# Mutational analysis of a minibinder against ribosomal protein bS16

Target, the bacterial small ribosomal subunit protein bS16: MVRLRLRRRGRAHHPFYDIVATDARTKRDGKFIERIGYYNPMTQPSTISVNHERAIYWLGVGAQMSDTVRNIFHYDGVLLRRALQRQGRSAEEIERLVEEHRQRVLARYWRNKEKRAARKQRAAQQTATTEEQPSDQA

Starting binder, 70 residues: DPYDPALSFVESASELESFLREELDYAGDNREELEAALAFFRGLREADDGEYTEVIDEIIRLTRERLAAQ

In silico complex, binder last:
């Protein structure tokens, strides 16, 4: 049975992951059949690079995705592309819809980042504003 | 913040938990891999603003326990 999973390559403060097809019986850090992409959680935005044709091939032969690979394939549009291909949609329509999907994912990413930054700024301002203006002395 | 992208990428605490558990499972009982994972989890904890505190703190606790058993 083939599994699609992450294989860690980075160091302590800079994780980097290959996305690999591997035999389910193989040790997690052992040999893999094929590297089909990578994920870098540390770039802005996080970088996903997936060979969609190879990913869809493995899914078609019954490979099982880890939860994280499934999320990545959802965000990058692999799962959407596969569904549209199975519906018989034209290549032009598929590329348009996949790109629209990826743009919505990117927009959500920036919105999440902005919200967190705003919350951190409010918390920092509450701490930093404990120093107050001096009394009214000329 | 270099860790903020990983927090902004997920749609939920459940998705983050799945990712962190997969990272911990990948590390297994290997000290070097566990230390690498712990460093990453601590970076996430510093970038977190409270949104994912419970998930990140639990994963850090589990990782430290496994390290102590090594």
């Amino acid at each position: 049975m083939v599994r699609l999973r992450l294989r860690r390559r980075g160091r302590a403060h800079h994780p980097f992951y290959d996305i690999v097809a591997t035999d389910a019986r193989t040790k997690r850090d052992g040999k893999f059949i094929e590297r089909i992409g990578y994920y870098n959680p540390m770039t802005q935005p996080s970088t996903i690079s997936v060979n969609h044709e190879r990913a869809i091939y493995w899914l078609g032969v019954g490979a099982q995705m880890s939860d994280t690979v499934r999320n990545i394939f959802h965000y990058d549009g692999v799962l959407l592309r596969r569904a549209l291909q199975r519906q018989g949609r034209s290549a032009e329509e598929i590329e348009r819809l996949v790109e629209e999907h990826r743009q919505r994912v990117l927009a959500r990413y920036w919105r999440n980042k902005e919200k967190r930054a705003a919350r951190k700024q409010r918390a920092a301002q509450q701490t930093a504003t404990t120093e107050e203006q001096p009394s009214d002395q000329a | 913040d270099p860790y903020d992208p990983a927090l902004s990428f997920v749609e939920s605490a459940s998705e983050l938990e799945s990712f962190l558990r997969e990272e911990l499972d990948y590390a297994g009982d290997n000290r070097e891999e566990l230390e690498a994972a712990l460093a990453f989890f601590r970076g996430l904890r510093e970038a977190d603003d409270g949104e994912y505190t419970e998930v990140i703190d639990e994963i850090i606790r589990l990782t430290r326990e496994r390290l102590a058993a090594q």

Binder helix 1 lay between the target's Pro41–Ser46 loop and a basic helix spanning Arg108–Lys120. Helix 2 covered target Arg8, Tyr17 and Thr68, while helix 3 and the following loop reached Pro15, Met42 and the basic helix. All structures and binding effects described here were computed, not measured. Each mutant was made from and compared with the current lead, initially the starting binder.

(1) The mutation p.Glu15Gly removed a helix 2 side chain that rested on target Asn71 and hydrogen-bonded to Tyr75. It was predicted to be severely damaging. No reliable pose emerged; both the lost contacts and glycine's poor helix propensity may have contributed.

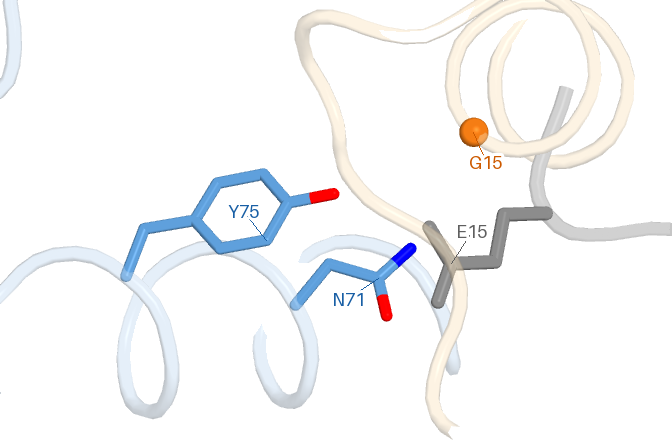
Binder p.Glu15Gly near target Asn71 and Tyr75, with the old residue gray, the new orange and the target blue. In every panel, a dashed line is a polar contact in that particular model; some don't hold up in repeat predictions, and the text doesn't count them.

(2) In helix 3, p.Phe40Met replaced a ring lying against target Pro15 and Met42. The predicted loss was large. The binder could not be placed confidently, suggesting that flexible methionine substituted poorly for a rigid aromatic surface.

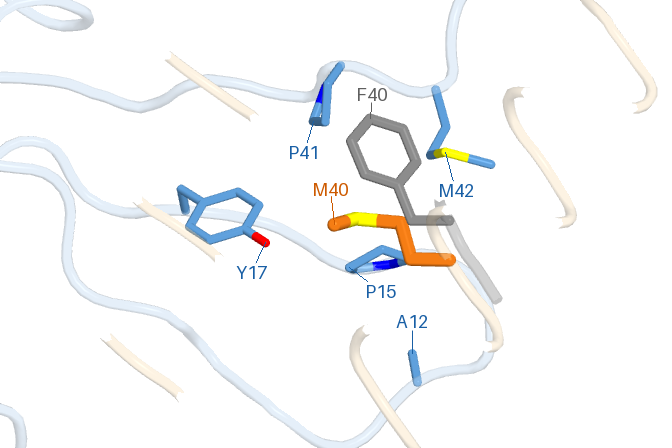
Binder p.Phe40Met near target Pro15 and Met42.

(3) Binder Pro5, in helix 1, contacted target Met42, Thr43, Gln44 and Tyr109 before p.Pro5Phe. The mutant was inferior by the score. Phe5 instead met target Tyr39, Thr68, Ile72 and Tyr75, and binder Ala6 lost its backbone bond to Pro41. The ring's bulk probably forced this shift in pose.

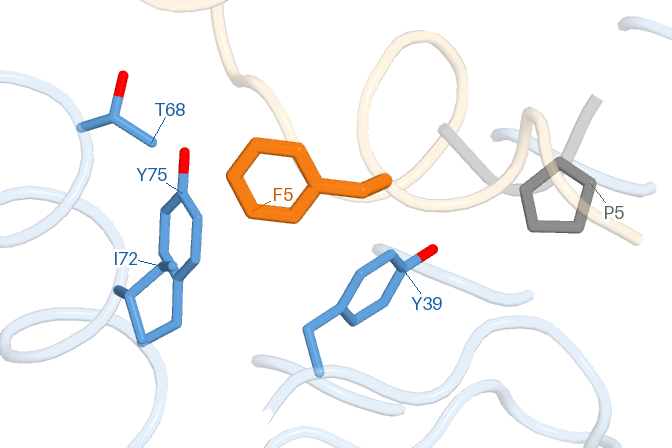
Binder p.Pro5Phe near target Tyr39, Thr68, Ile72 and Tyr75, with the old binder superposed on the new pose.

(4) The same proline, beside target Met42–Gln44, was replaced in p.Pro5Asn. The modelled interface improved, and this mutant became the current lead. Asn5 stayed against the loop and hydrogen-bonded to the backbone of target Met42 and Thr43, as well as to Tyr109 and Lys113. A compact amide apparently satisfied polar groups that proline's ring could not.

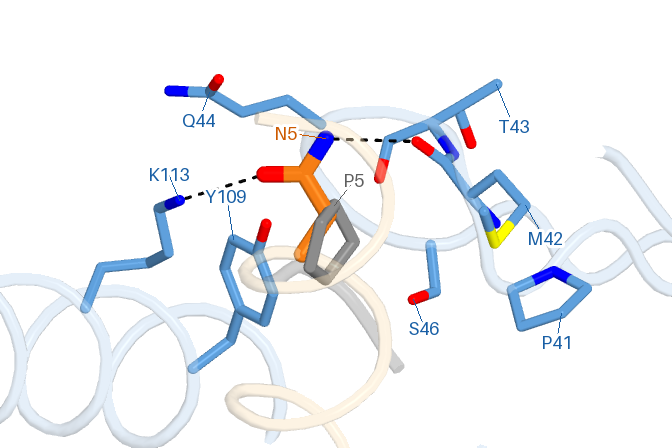
Binder p.Pro5Asn near target Met42, Thr43, Tyr109 and Lys113.

(5) The pair p.Asn5Tyr/p.Glu22Gln altered that asparagine and a helix 2 glutamate hydrogen-bonded to target Ser66, Asp67 and Thr68. It was expected to reduce affinity sharply. Tyr5 bonded to target Gln44 but not the loop backbone, and Gln22 retained hydrogen bonding only to Thr68. Either depleted network could have been responsible.

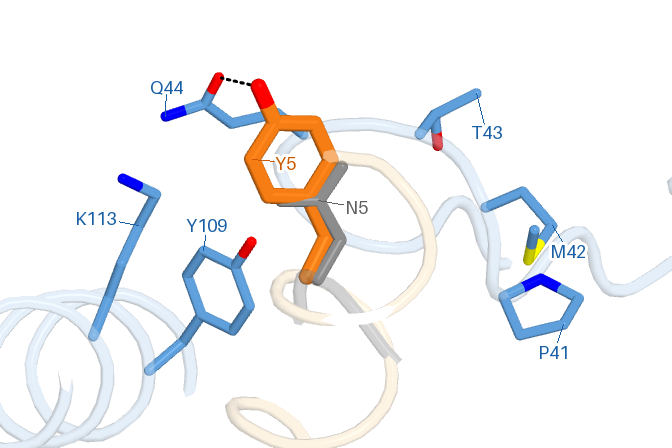
Binder p.Asn5Tyr near target Thr43, Gln44 and Lys113.

(6) Binder loop residue Asp49, salt-bridged to target Arg116 and Arg119, was changed by p.Asp49Gly. A predicted loss followed. Gly49 only grazed Arg119, consistent with a need for negative charge beside the basic helix.

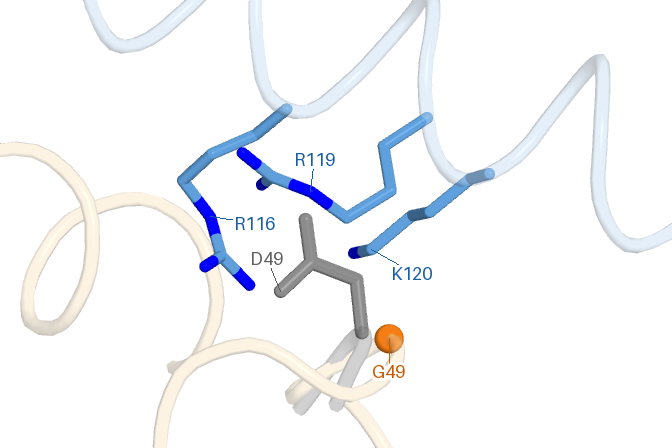
Binder p.Asp49Gly near target Arg116, Arg119 and Lys120.

(7) Two binder loop residues changed in p.Glu11Asp/p.Gly28Trp: Glu11 touched target Tyr75 and paired with Arg108, while Gly28 brushed target Arg28. The modelled interface deteriorated. Asp11 kept the salt bridge but lost Tyr75, and Trp28 gained no substantial contact. Shorter reach or reduced loop flexibility may have mattered, but the two were not separated.

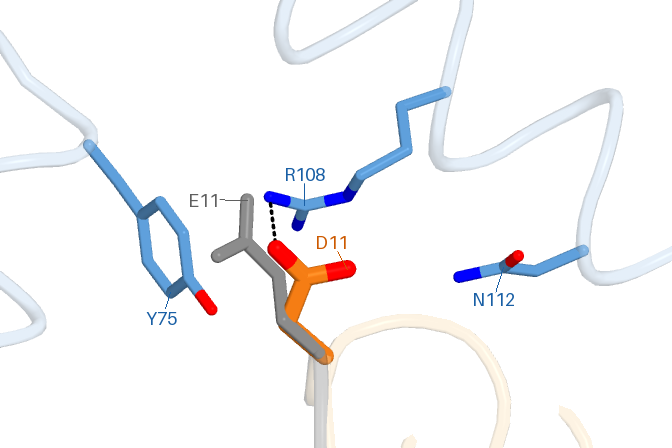
Binder p.Glu11Asp near target Tyr75 and Arg108.

(8) In helix 1, p.Ser8Ala removed the hydroxyl from a residue nestled against target Tyr109, Asn112 and Lys113. It was predicted to be tolerated, and the current lead was retained. Ala8 kept these contacts and the main-chain bond to Asn112, so the hydroxyl appeared dispensable.

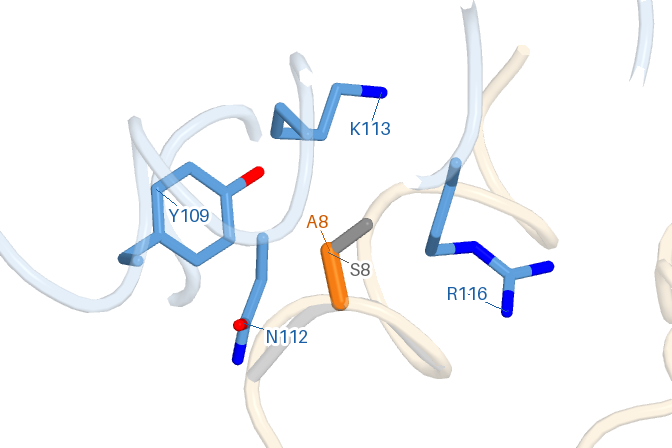
Binder p.Ser8Ala near target Tyr109, Asn112 and Lys113.

(9) The mutation p.Val10Asp affected a loop residue in only marginal contact with target Tyr75, Arg108 and Asn112. This mutant was far inferior by the score. Asp10 remained peripheral, so its own contacts offered no explanation. Binder Asn5 and Phe9 lost contacts with target Tyr109, suggesting an indirect disturbance of helix 1.

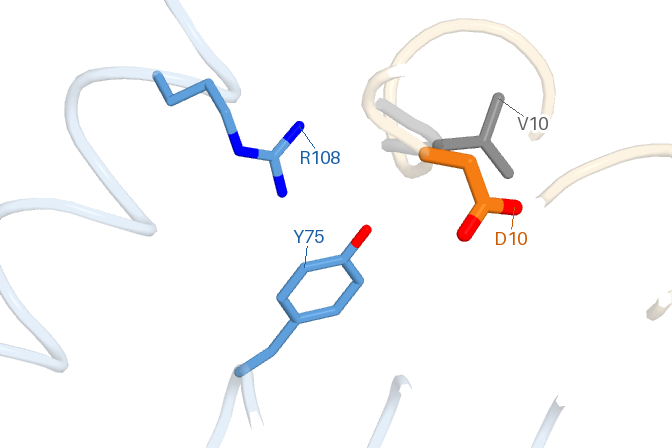
Binder p.Val10Asp near target Tyr75 and Arg108.

(10) In helix 2, p.Phe19Val shortened a side chain seated on target Leu6, Tyr17 and Tyr39. The modelled interface deteriorated markedly. Val19 touched only target Thr68 and was presumably too small to cover the hydrophobic strand surface.

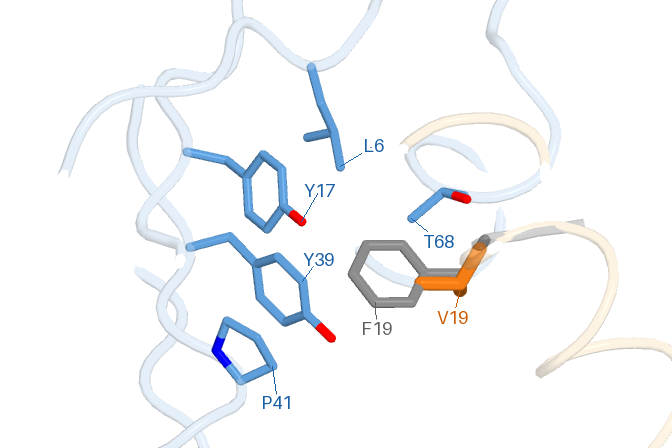
Binder p.Phe19Val near target Leu6, Tyr17, Tyr39 and Thr68.

(11) At the end of helix 2, p.Asp25Glu/p.Tyr26Asp replaced an aspartate that skimmed target Arg28 and a tyrosine lying against Arg7, Arg8 and Arg28. The pair was predicted to be advantageous, and both mutations were carried forward. Glu25 stayed marginal, whereas Asp26 formed a salt bridge with target Arg5. An acid plausibly suited this arginine-rich patch, although neither mutation was tested alone.

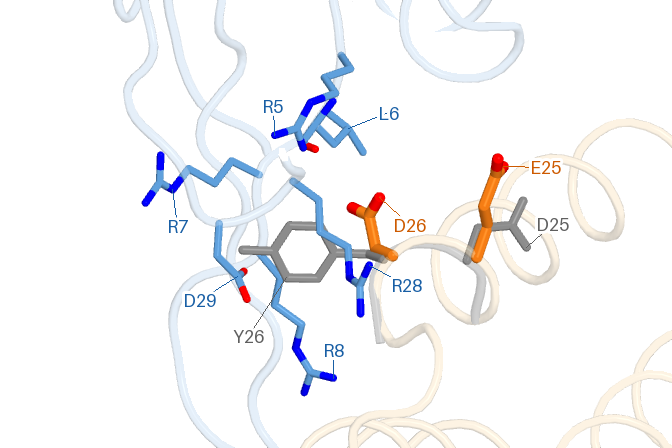
Binder p.Asp25Glu/p.Tyr26Asp near target Arg5, Arg7, Arg8 and Arg28.

(12) The mutation p.Tyr3Trp enlarged a helix 1 ring that touched target Met42 and bonded to the His13 backbone. Predicted binding was essentially unchanged, and the mutation was not kept. Trp3 preserved only the Met42 contact, implying that the hydrogen bond added little.

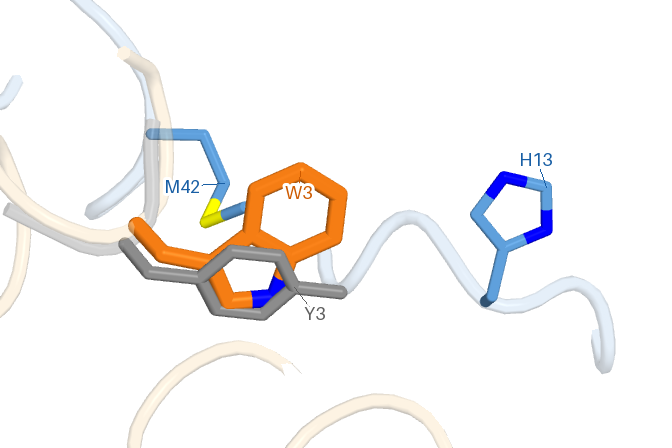
Binder p.Tyr3Trp near target His13 and Met42.

(13) Binder Leu7, in helix 1, leaned on target Arg116 before p.Leu7Glu made the position acidic. A large predicted loss resulted. No dependable pose was obtained, despite the opportunity for charge pairing. Leucine's nonpolar surface may have supported the interface or the binder's own fold.

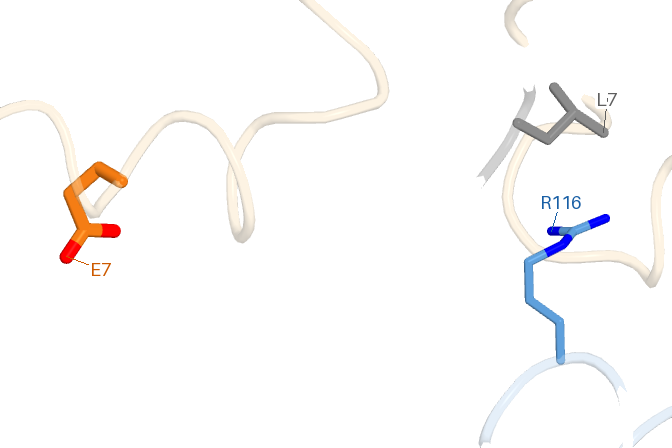
Binder p.Leu7Glu near target Arg116, with the mutant superposed on the earlier pose.

(14) In p.Ala6Trp/p.Phe9Gln, the original alanine shared a backbone hydrogen bond with target Pro41, and the phenylalanine sat among Tyr39, Ser46, Ile48, Tyr75 and Tyr109. The combination was predicted to be highly damaging. Trp6 bonded to target Tyr39 and Gln9 to Ser46, but position 9 lost much of its hydrophobic packing, and binder Asn5 lost its bonds to the loop backbone. Crowding at 6, added polarity at 9, or both were plausible causes.

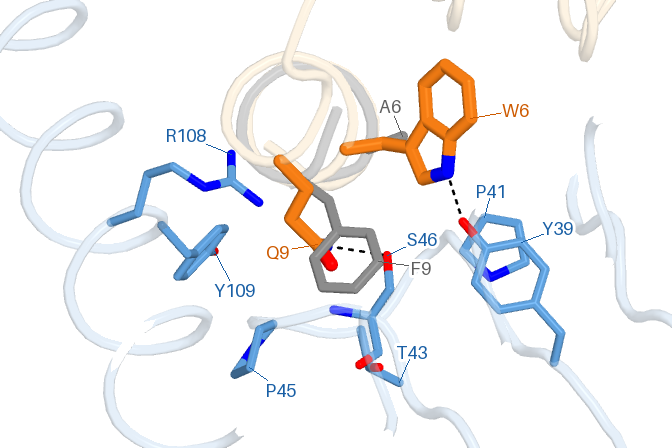
Binder p.Ala6Trp/p.Phe9Gln near target Tyr39, Pro41, Ser46 and Tyr109.

(15) In helix 2, p.Glu23Val removed a salt bridge to target Arg8 and a hydrogen bond to Tyr17. The mutant was superior by the score and became the current lead. Val23 rested on Tyr17, binder Phe19 gained contact with target Pro41, and binder Glu22 bonded to the target Leu6 backbone and no longer sat near the like-charged Asp67. Better seating of helix 2 may have outweighed the lost polar contacts.

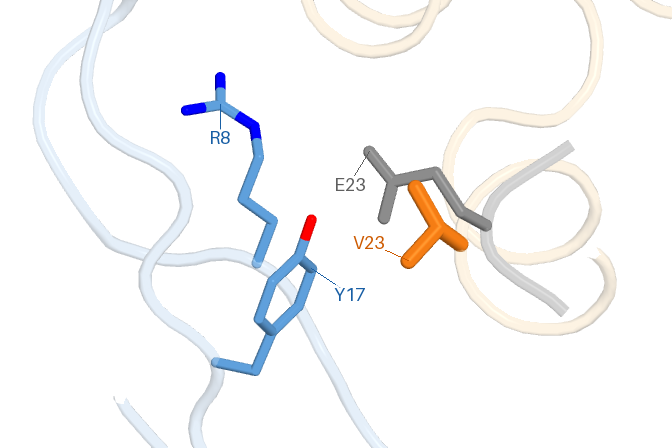
Binder p.Glu23Val near target Arg8 and Tyr17.

(16) The mutation p.Asp4Glu lengthened a helix 1 acid paired with target Lys113, Arg116 and Lys120. It was neutral by the score and was not adopted. Glu4 still bridged Arg116 and Lys120, suggesting that charge mattered more than length.

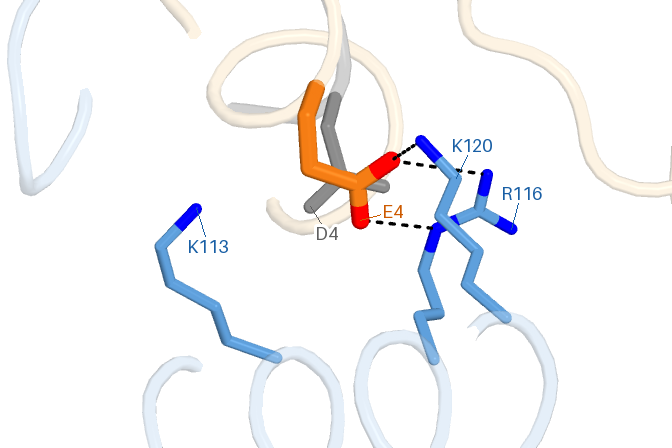
Binder p.Asp4Glu near target Lys113, Arg116 and Lys120.

(17) The pair p.Asn5Arg/p.Glu22Asn replaced the asparagine bonded to target Met42, Thr43, Tyr109 and Lys113 and the glutamate bonded to Leu6, Ser66 and Thr68. It was expected to reduce affinity greatly. Binder Arg5 bonded to target Met42 and Gln44 but brought positive charge near Lys113, while Asn22 made no hydrogen bonds to the target. Repulsion and lost bonding may both have contributed.

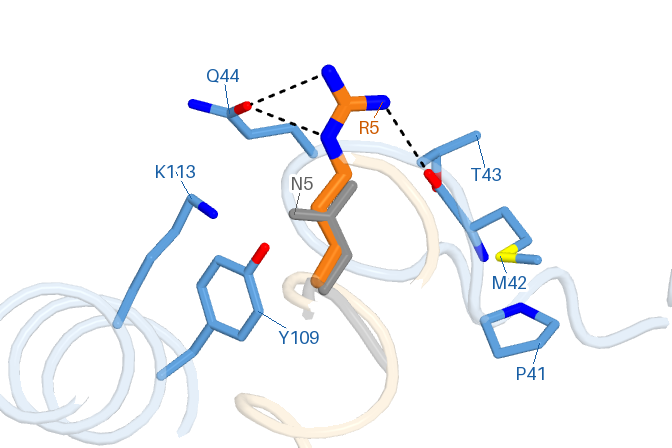
Binder p.Asn5Arg near target Met42, Gln44 and Lys113.

The best design carried p.Pro5Asn/p.Glu23Val/p.Asp25Glu/p.Tyr26Asp. It was far superior to the starting binder by the score, and its interface was predicted with confidence.

Final sequence: DPYDNALSFVESASELESFLREVLEDAGDNREELEAALAFFRGLREADDGEYTEVIDEIIRLTRERLAAQ

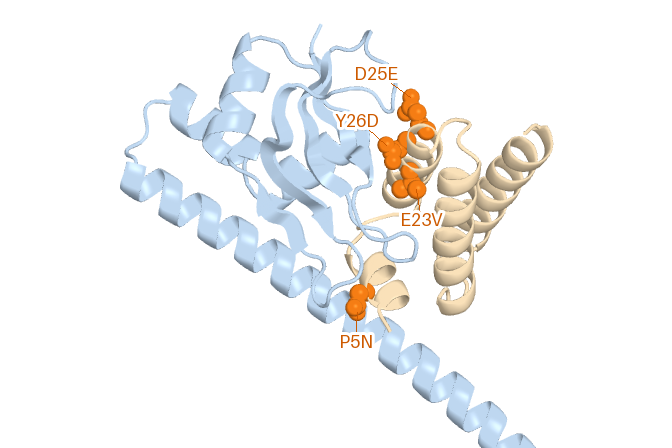
The final complex, with the target pale blue, the binder pale orange and side chains differing from the start as orange spheres.

Overall, the predictions favored aromatic anchors at binder positions 19 and 40, against the target's strand surface and its Pro15/Met42 patch, and probably at 9, which was changed only in a pair. They favored a compact hydrogen-bonding asparagine at 5, glutamate at 15, and nonpolar residues at 7, 10 and 23. Acids suited the target's basic surfaces at binder position 49 and apparently at 4 and 26; support for glutamate at 11 and 22 came only from double mutants. Conservative exchanges were tolerated at 3, 4 and 8. The predictions disfavored bulky residues at 5, glycine at 15 or 49, loss of the aromatic anchors, and acids at 7 or 10, even with target arginines nearby.